# Tuning a minibinder against a Bacteroidota DUF4252 protein

Our target was a DUF4252 domain-containing protein from Bacteroidota: MNKRLLIIFTCSLLVLSLYSQTSVEQLYRTFSKESNVEKVNLNELAMFMMRPFSNNDTESKITSISVLSLEDCSPEVKERFNKTALNFNDKDYELFVSSNEENEKVRIFLKFQKDFIREMVILSMGDEPAMVQLKGKISPSEIDKMKNGRK

Our starting design was a 91-residue minibinder: NKNGMDVEAGNGSIDSPRFYRIAPSIVFTLSNTIPLLANTIKGIEKAIKALKESNAGADDAIKALKKAKSDLKLYKKIFKRIRRRLRPILA

Here is the predicted structure of the unmutated complex.
């Protein structure tokens, strides 16, 4: 019994090591350097300046948004991104949704801290690939309390 | 165990209890981002118009605002695309 459990545990650790992939940050850096990629970052200051234009008062707070658009990249770059994003995994993130429509695939990853969503990473694949990373604090269960900002 | 969420959109199973707890917040976040971007773009357009009408020699400021507008339009386009692709599973 102990030998069996040790073997199973060891094999599990080895499999996890083999499936270790580029982190979300490495994925961003790799493709942010490509020719004709468009990259836009809204940091916490920019998000603060946009708040007067918000119609909602909500407990969810987005502190930054990062976007890579590969729409204008070469077909070779798009294919590399699409293949990488389709197989992407990051140990700190959990795959929440995977859309598998023929030419419009989307994968959404979430990073939790206890009951809050700290990050949402969206990988959009196809002819107009994109990577979106939202950072902040999203509260799944707190929308209905004394906070009536939702429309 | 977090209940797997590796369900394919459009024809997969999305009846996980965790999905129903989390999905409303994701939908709310994505849905609010688009009008925030649209309203900010309108504010930038008004600021550009005001600078041009003032004849203040504000060419650098106008150039920066036009870049910000273009960036926000890219964000809005991408978020609309993502919302469209997720509609079958988040509606």
């Amino acid at each position: 019994m102990n030998k069996r459990l040790l073997i199973i545990f060891t094999c599990s650790l080895l499999v996890l090591s083999l499936y270790s992939q580029t982190s979300v940050e490495q994925l961003y850096r790799t493709f942010s350097k490509e020719s004709n990629v468009e990259k836009v970052n809204l940091n916490e200051l920019a998000m603060f300046m946009m708040r007067p234009f918000s119609n909602n008062d909500t407990e969810s707070k987005i502190t930054s948004i990062s976007v890579l658009s590969l729409e204008d990249c070469s077909p070779e770059v798009k294919e590399r991104f699409n293949k990488t994003a389709l197989n992407f995994n990051d140990k700190d993130y959990e795959l929440f949704v995977s859309s598998n429509e023929e030419n419009e695939k989307v994968r959404i990853f979430l990073k939790f801290q206890k009951d809050f969503i700290r990050e949402m990473v969206i990988l959009s694949m196809g002819d107009e690939p994109a990577m979106v990373q939202l950072k902040g604090k999203i509260s799944p269960s707190e929308i209905d309390k004394m906070k009536n900002g939702r429309k | 165990n977090k209940n797997g969420m590796d369900v394919e959109a459009g024809n997969g199973s999305i009846d996980s209890p965790r999905f129903y707890r989390i999905a409303p917040s994701i939908v709310f976040t994505l849905s609010n981002t688009i009008p925030l971007l649209a309203n900010t773009i309108k504010g930038i357009e008004k600021a550009i118009k005001a600078l041009k009408e003032s004849n203040a020699g504000a060419d650098d400021a106008i150039k920066a605002l036009k870049k910000a507008k273009s960036d926000l339009k890219l964000y809005k386009k991408i978020f609309k695309r993502i919302r469209r692709r997720l509609r079958p599973i988040l509606a």

The site on the target was built from strands, with helices and loops alongside, and it offered hydrophobic, polar and charged side chains. Every effect on binding here was estimated from modeled structures, and none was tested experimentally. Each mutation was made in the binder, on the best design so far, which I'll call the template.

## The first strand and first helix

We began with Glu8His, in the binder's first strand. The starting design had no reliable placement on the target, so Glu8 had no partners we could assign. Next to the template, the mutant was predicted to bind about equally well. Its placement was also uncertain, and Glu8 stayed.

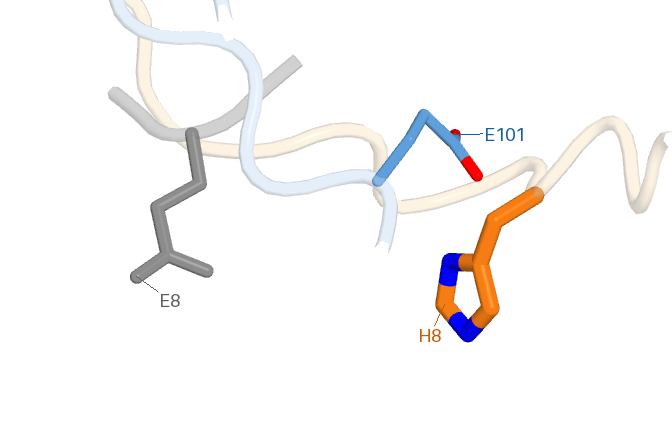
Glu8His near target Glu101, with the old binder laid onto the new pose, the old side chain gray, the new one orange and the target residue blue. Throughout, dashed lines are the polar contacts of just the one model drawn; the description keeps to bonds found in a majority of the models.

Leu30Arg, in the first helix, also replaced a residue with undefined partners. Versus the template, this mutant was predicted to be the weaker binder. It found no convincing pose either, so contacts could not tell us why, and Leu30 stayed.

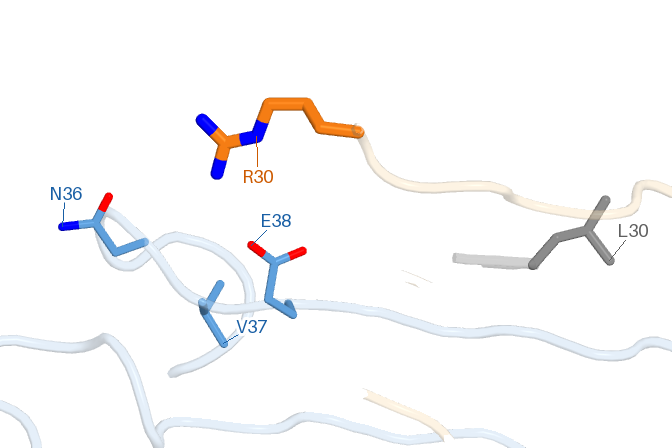
Leu30Arg near target Asn36, Val37 and Glu38, with the old binder laid onto the new pose.

Thr33Leu changed a small polar residue one turn along, again without assignable contacts. Incorporating it was predicted to boost affinity greatly. The binder now took a defined position, with Leu33 against target Ile65. A larger, nonpolar side chain probably gave the helix a hydrophobic foothold, and this mutant became the template.

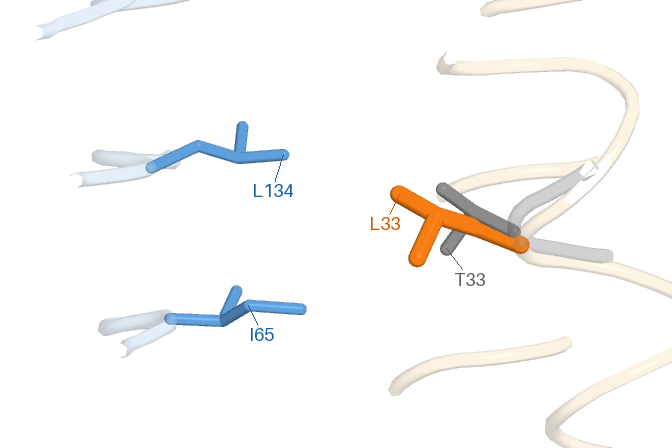
Thr33Leu with target Ile65 and Leu134.

## Where the helices met the target's strands

Let's talk about Ile89His, at the end of the second helix, where isoleucine rested on target Val97 and Ser99. It hurt predicted binding. His89 kept no stable contact, and the binder shifted, picking up target Glu94, Leu95 and Phe96 while giving up contacts with Ile65, Ala130 and Ile143. The more polar histidine may have failed to hold this end down, and Ile89 was retained.

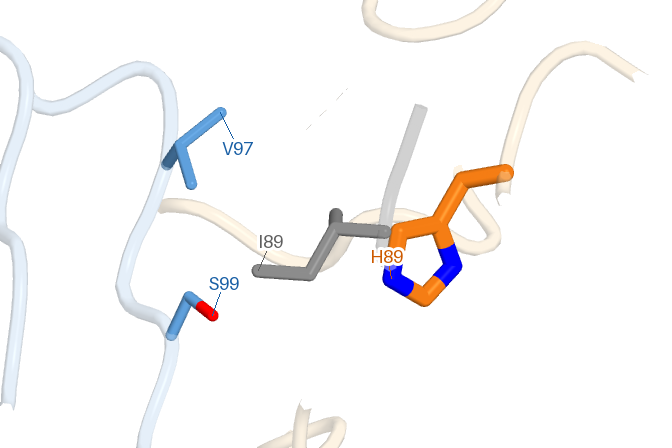
Ile89His with target Val97 and Ser99.

Leu30Arg then came up on the Leu33 template, where Leu30 lay against target Met120. By prediction, it was a major setback. The binder no longer had a reliable pose, plausibly because burying a charge against methionine was costly. Leu30 remained.

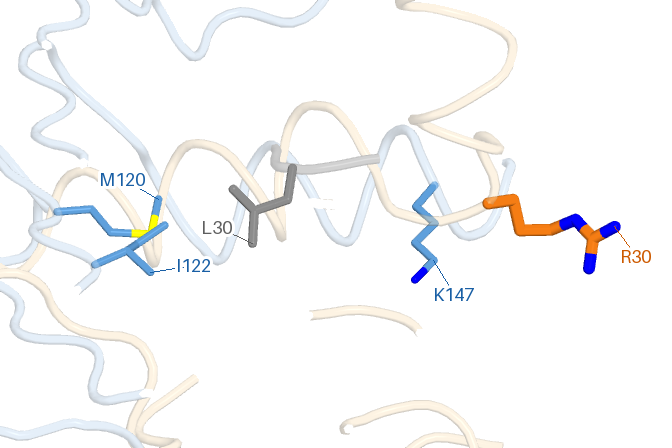
Leu30Arg laid onto the earlier design's pose, with target Met120, Ile122 and Lys147.

Pro88Lys replaced a second-helix proline that only grazed target Glu101. Next to the template, the mutant was predicted to bind better. Lys88 formed a salt bridge with Glu101, and other contacts rearranged: binder Ala23 met target Phe96, Thr29 met target Ile138, and Leu33 moved from target Ile65 to Ile62. Charge pairing was a likely reason, though removing proline may also have steadied the helix. Lys88 was carried forward.

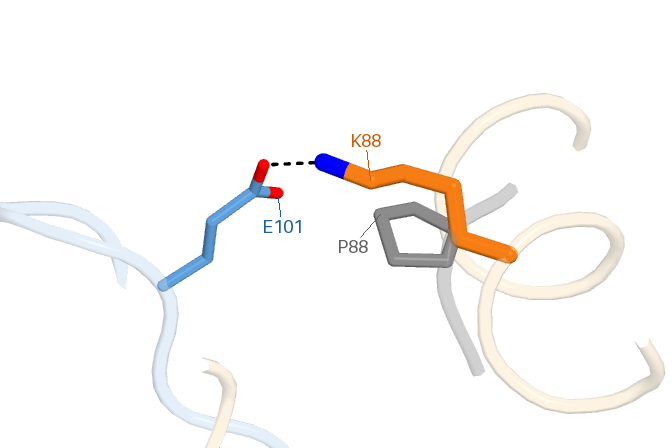
Pro88Lys with target Glu101.

## Along the first helix

Ala23Val enlarged the alanine that now sat on target Phe96. Versus the template, the mutant was expected to be the weaker binder. Val23 merely brushed target Val97. Despite new contacts elsewhere, binder Gly10 lost its backbone hydrogen bond to Phe96, and binder Phe19 and Ile26 lost packing on the same strand. Branched valine was probably too bulky for this close approach, and Ala23 stayed.

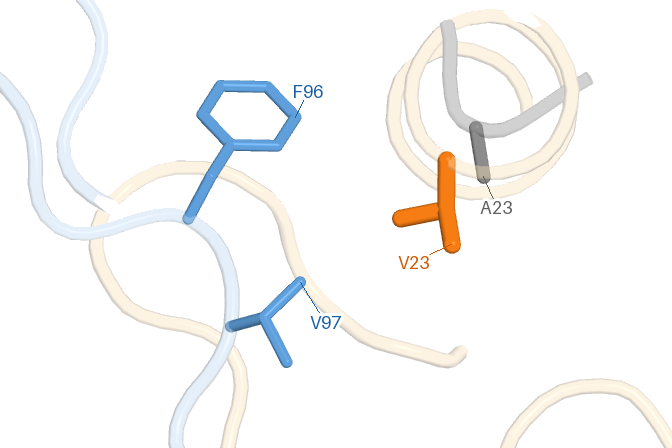
Ala23Val with target Phe96 and Val97.

Asn39Arg changed a residue that leaned on target Phe53 and hydrogen-bonded to its backbone and to target Asn55. Incorporating it was predicted to reduce affinity sharply. Arginine kept the Phe53 interactions but touched Asn55 without the hydrogen bond, and binder Phe28 lost target Thr58. The compact amide seemed the better fit, although these modest changes hardly explained so large a drop. Asn39 was kept.

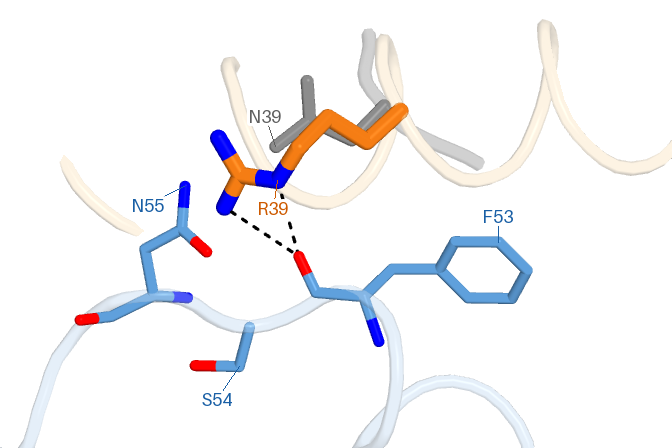
Asn39Arg with target Phe53, Ser54 and Asn55.

Now consider Ile26Arg, at an isoleucine nestled among target Phe96, Leu110 and Met120. It badly hurt modeled binding. No dependable pose remained, presumably because this hydrophobic cluster could not accommodate a charge. The template kept Ile26.

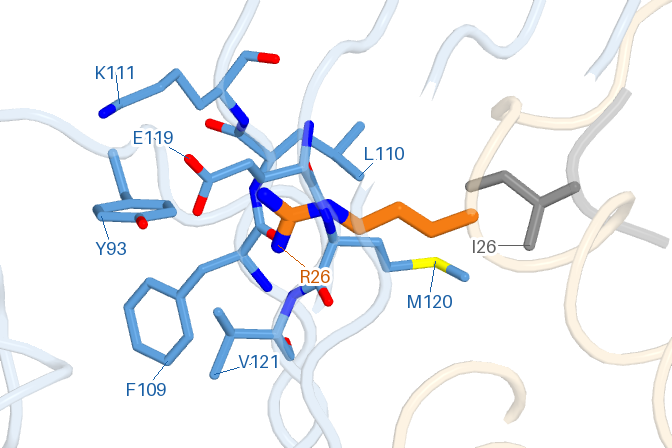
Ile26Arg laid onto the earlier design's pose, with target residues including Leu110 and Met120.

Pro24Arg replaced a proline in only glancing contact with target Ile143. It was a large predicted improvement. Arg24 settled against Ile143, as did binder Ser25, and binder Ile22 reached target Pro140, though Ile26 lost target Leu110. With no new salt bridge, the benefit may have come from arginine's long aliphatic stem, or from a more regular helix without proline. This mutant became the template.

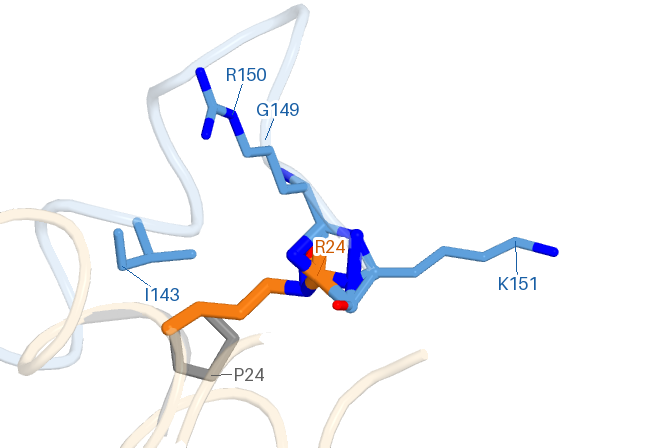
Pro24Arg with target Ile143, Gly149, Arg150 and Lys151.

Ser25Ala removed the hydroxyl from a serine touching target Pro140 and Ile143. Next to the template, the mutant bound about equally well in the models. Alanine kept only Pro140, suggesting that neither the hydroxyl nor this Ile143 contact mattered much. Ser25 stayed.

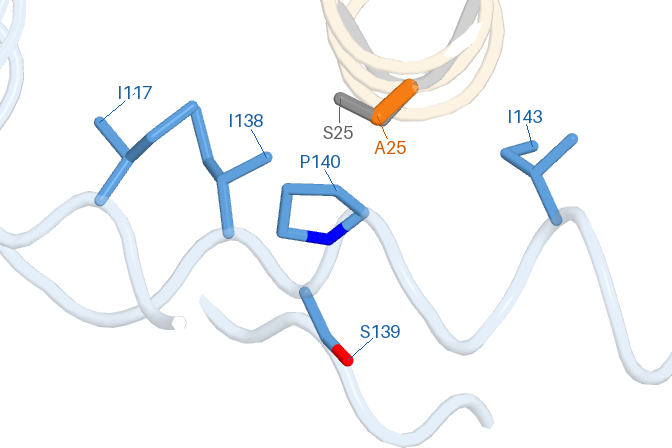
Ser25Ala with target residues including Pro140 and Ile143.

## The second helix and the interface edges

Arg87Lys altered a second-helix residue with no persistent target contact. Versus the template, the mutant was predicted to be about as good a binder. Lysine found no partner either, which probably explained the tolerance, even though binder Met5 lost touch with target Glu101. The template was unchanged.

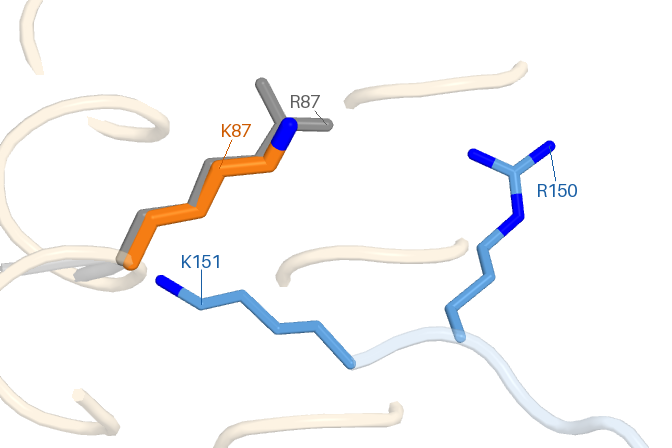
Arg87Lys with target Arg150 and Lys151.

Arg81Lys made the same swap where arginine formed salt bridges with target Glu104 and Glu128, and hydrogen bonds to target Ser124 and the Glu128 backbone. Incorporating it left predicted affinity essentially unaltered. Lysine retained only the Glu104 bridge, and binder Asn11 lost a hydrogen bond to target Glu94. Perhaps a positive charge near Glu104 was enough. Arg81 remained.

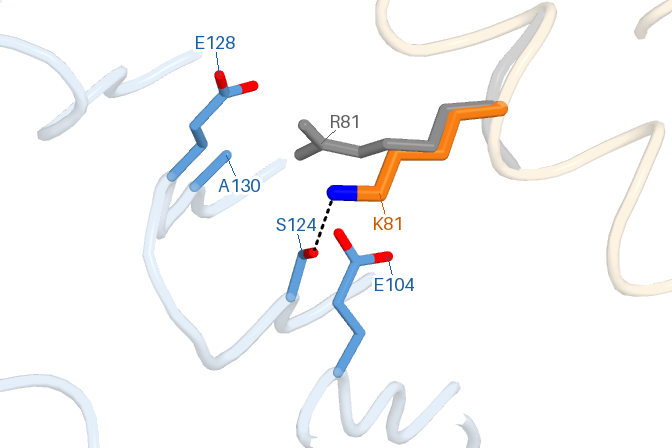
Arg81Lys with target Glu104, Ser124, Glu128 and Ala130.

Let's turn to Tyr20Arg and Tyr75Val, made together. Tyr20, in the first helix, had no lasting partner. Tyr75, in the second, lay across target Val40, Leu42, Ile65 and Val67 and hydrogen-bonded to the nearby backbone. The pair helped predicted binding.

Arg20 also stayed clear of the target. Val75 kept Val40 and Val67 without the hydrogen bonds, binder Leu72 gained target Met50, and binder Asp71 no longer sat close to the like-charged target Glu38. A smaller side chain may have let the helix seat more comfortably, but neither mutation was tried alone, so neither could take the credit. Both were carried forward.

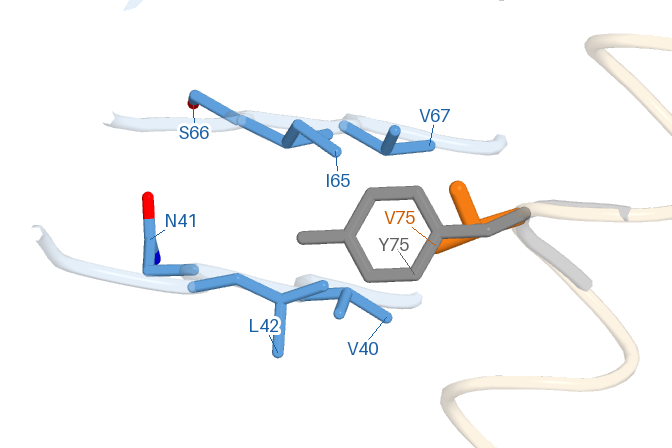
Tyr75Val with target residues including Val40, Leu42, Ile65 and Val67.

Pro35Asp and Arg85Met also came as a pair. Pro35, in the first helix, skimmed target Asn55. Arg85, in the second, formed salt bridges with target Glu101 and Glu104, hydrogen-bonded to target Ser99 and rested on target Val106. In predicted binding, the pair was likely a wash.

Asp35 still only skimmed Asn55, while Met85 packed against Ser99 and Val106, and binder Arg81 added packing with Glu104. Packing may have offset the lost polar interactions, though the two mutations' effects could not be separated. Neither was adopted.

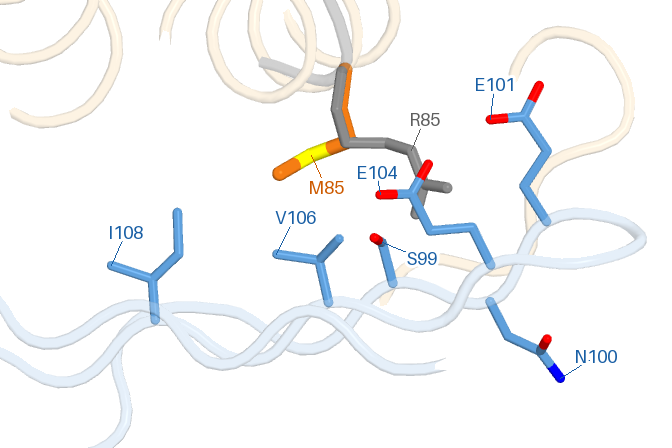
Arg85Met with target residues including Ser99, Glu101, Glu104 and Val106.

Arg18His, early in the first helix, replaced the salt-bridge partner of target Glu94. Next to the template, the mutant was computed to bind about equally well. His18 made no consistent contact, binder Arg24 lost target Ile143, and binder Arg85 gained packing on target Ser99. The bridge probably contributed little, as is common when water competes for charged groups. Arg18 stayed.

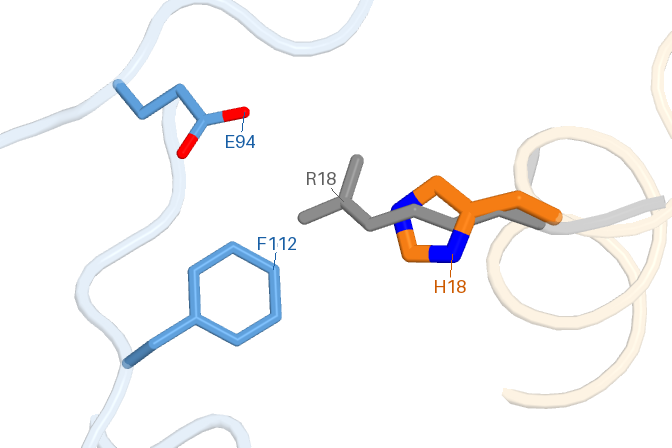
Arg18His with target Glu94 and Phe112.

## The whole interface

The best design of the series carried Tyr20Arg, Pro24Arg, Thr33Leu, Tyr75Val and Pro88Lys: NKNGMDVEAGNGSIDSPRFRRIARSIVFTLSNLIPLLANTIKGIEKAIKALKESNAGADDAIKALKKAKSDLKLVKKIFKRIRRRLRKILA

It was predicted to bind far better than the start, with a confidently modeled interface.

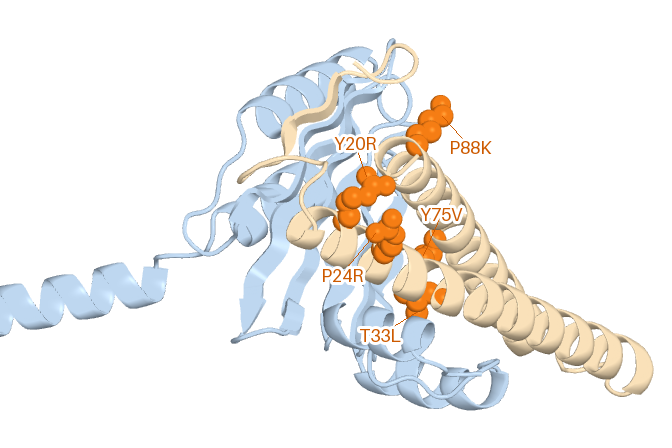
The final complex, with the target pale blue, the binder pale orange and the side chains that differ from the start as orange spheres.

So what did this target want? The predictions favored a hydrophobic face on the binder's first helix: Ile26 against target Phe96 and Met120, leucine at 30, Leu33 against target Ile62, and a small alanine at 23 over Phe96. Around that face, they preferred arginine to proline at 24, beside target Ile143, and a compact amide at 39, by target Phe53 and Asn55. In the best model, binder Asp6, Glu8 and Gly10 also paired backbone to backbone with target Asn100, Ser98 and Phe96.

On the second helix, the predictions favored lysine at 88 facing target Glu101, isoleucine over histidine at 89, and valine at 75 when accompanied by arginine at 20. Binder Arg81 and Arg85 met the target's glutamates but tolerated the replacements tried, as did positions 18, 25, 35 and 87. What the predictions argued against was arginine at the hydrophobic positions 26 and 30 or in place of Asn39, added bulk at 23, and a polar ring at 89.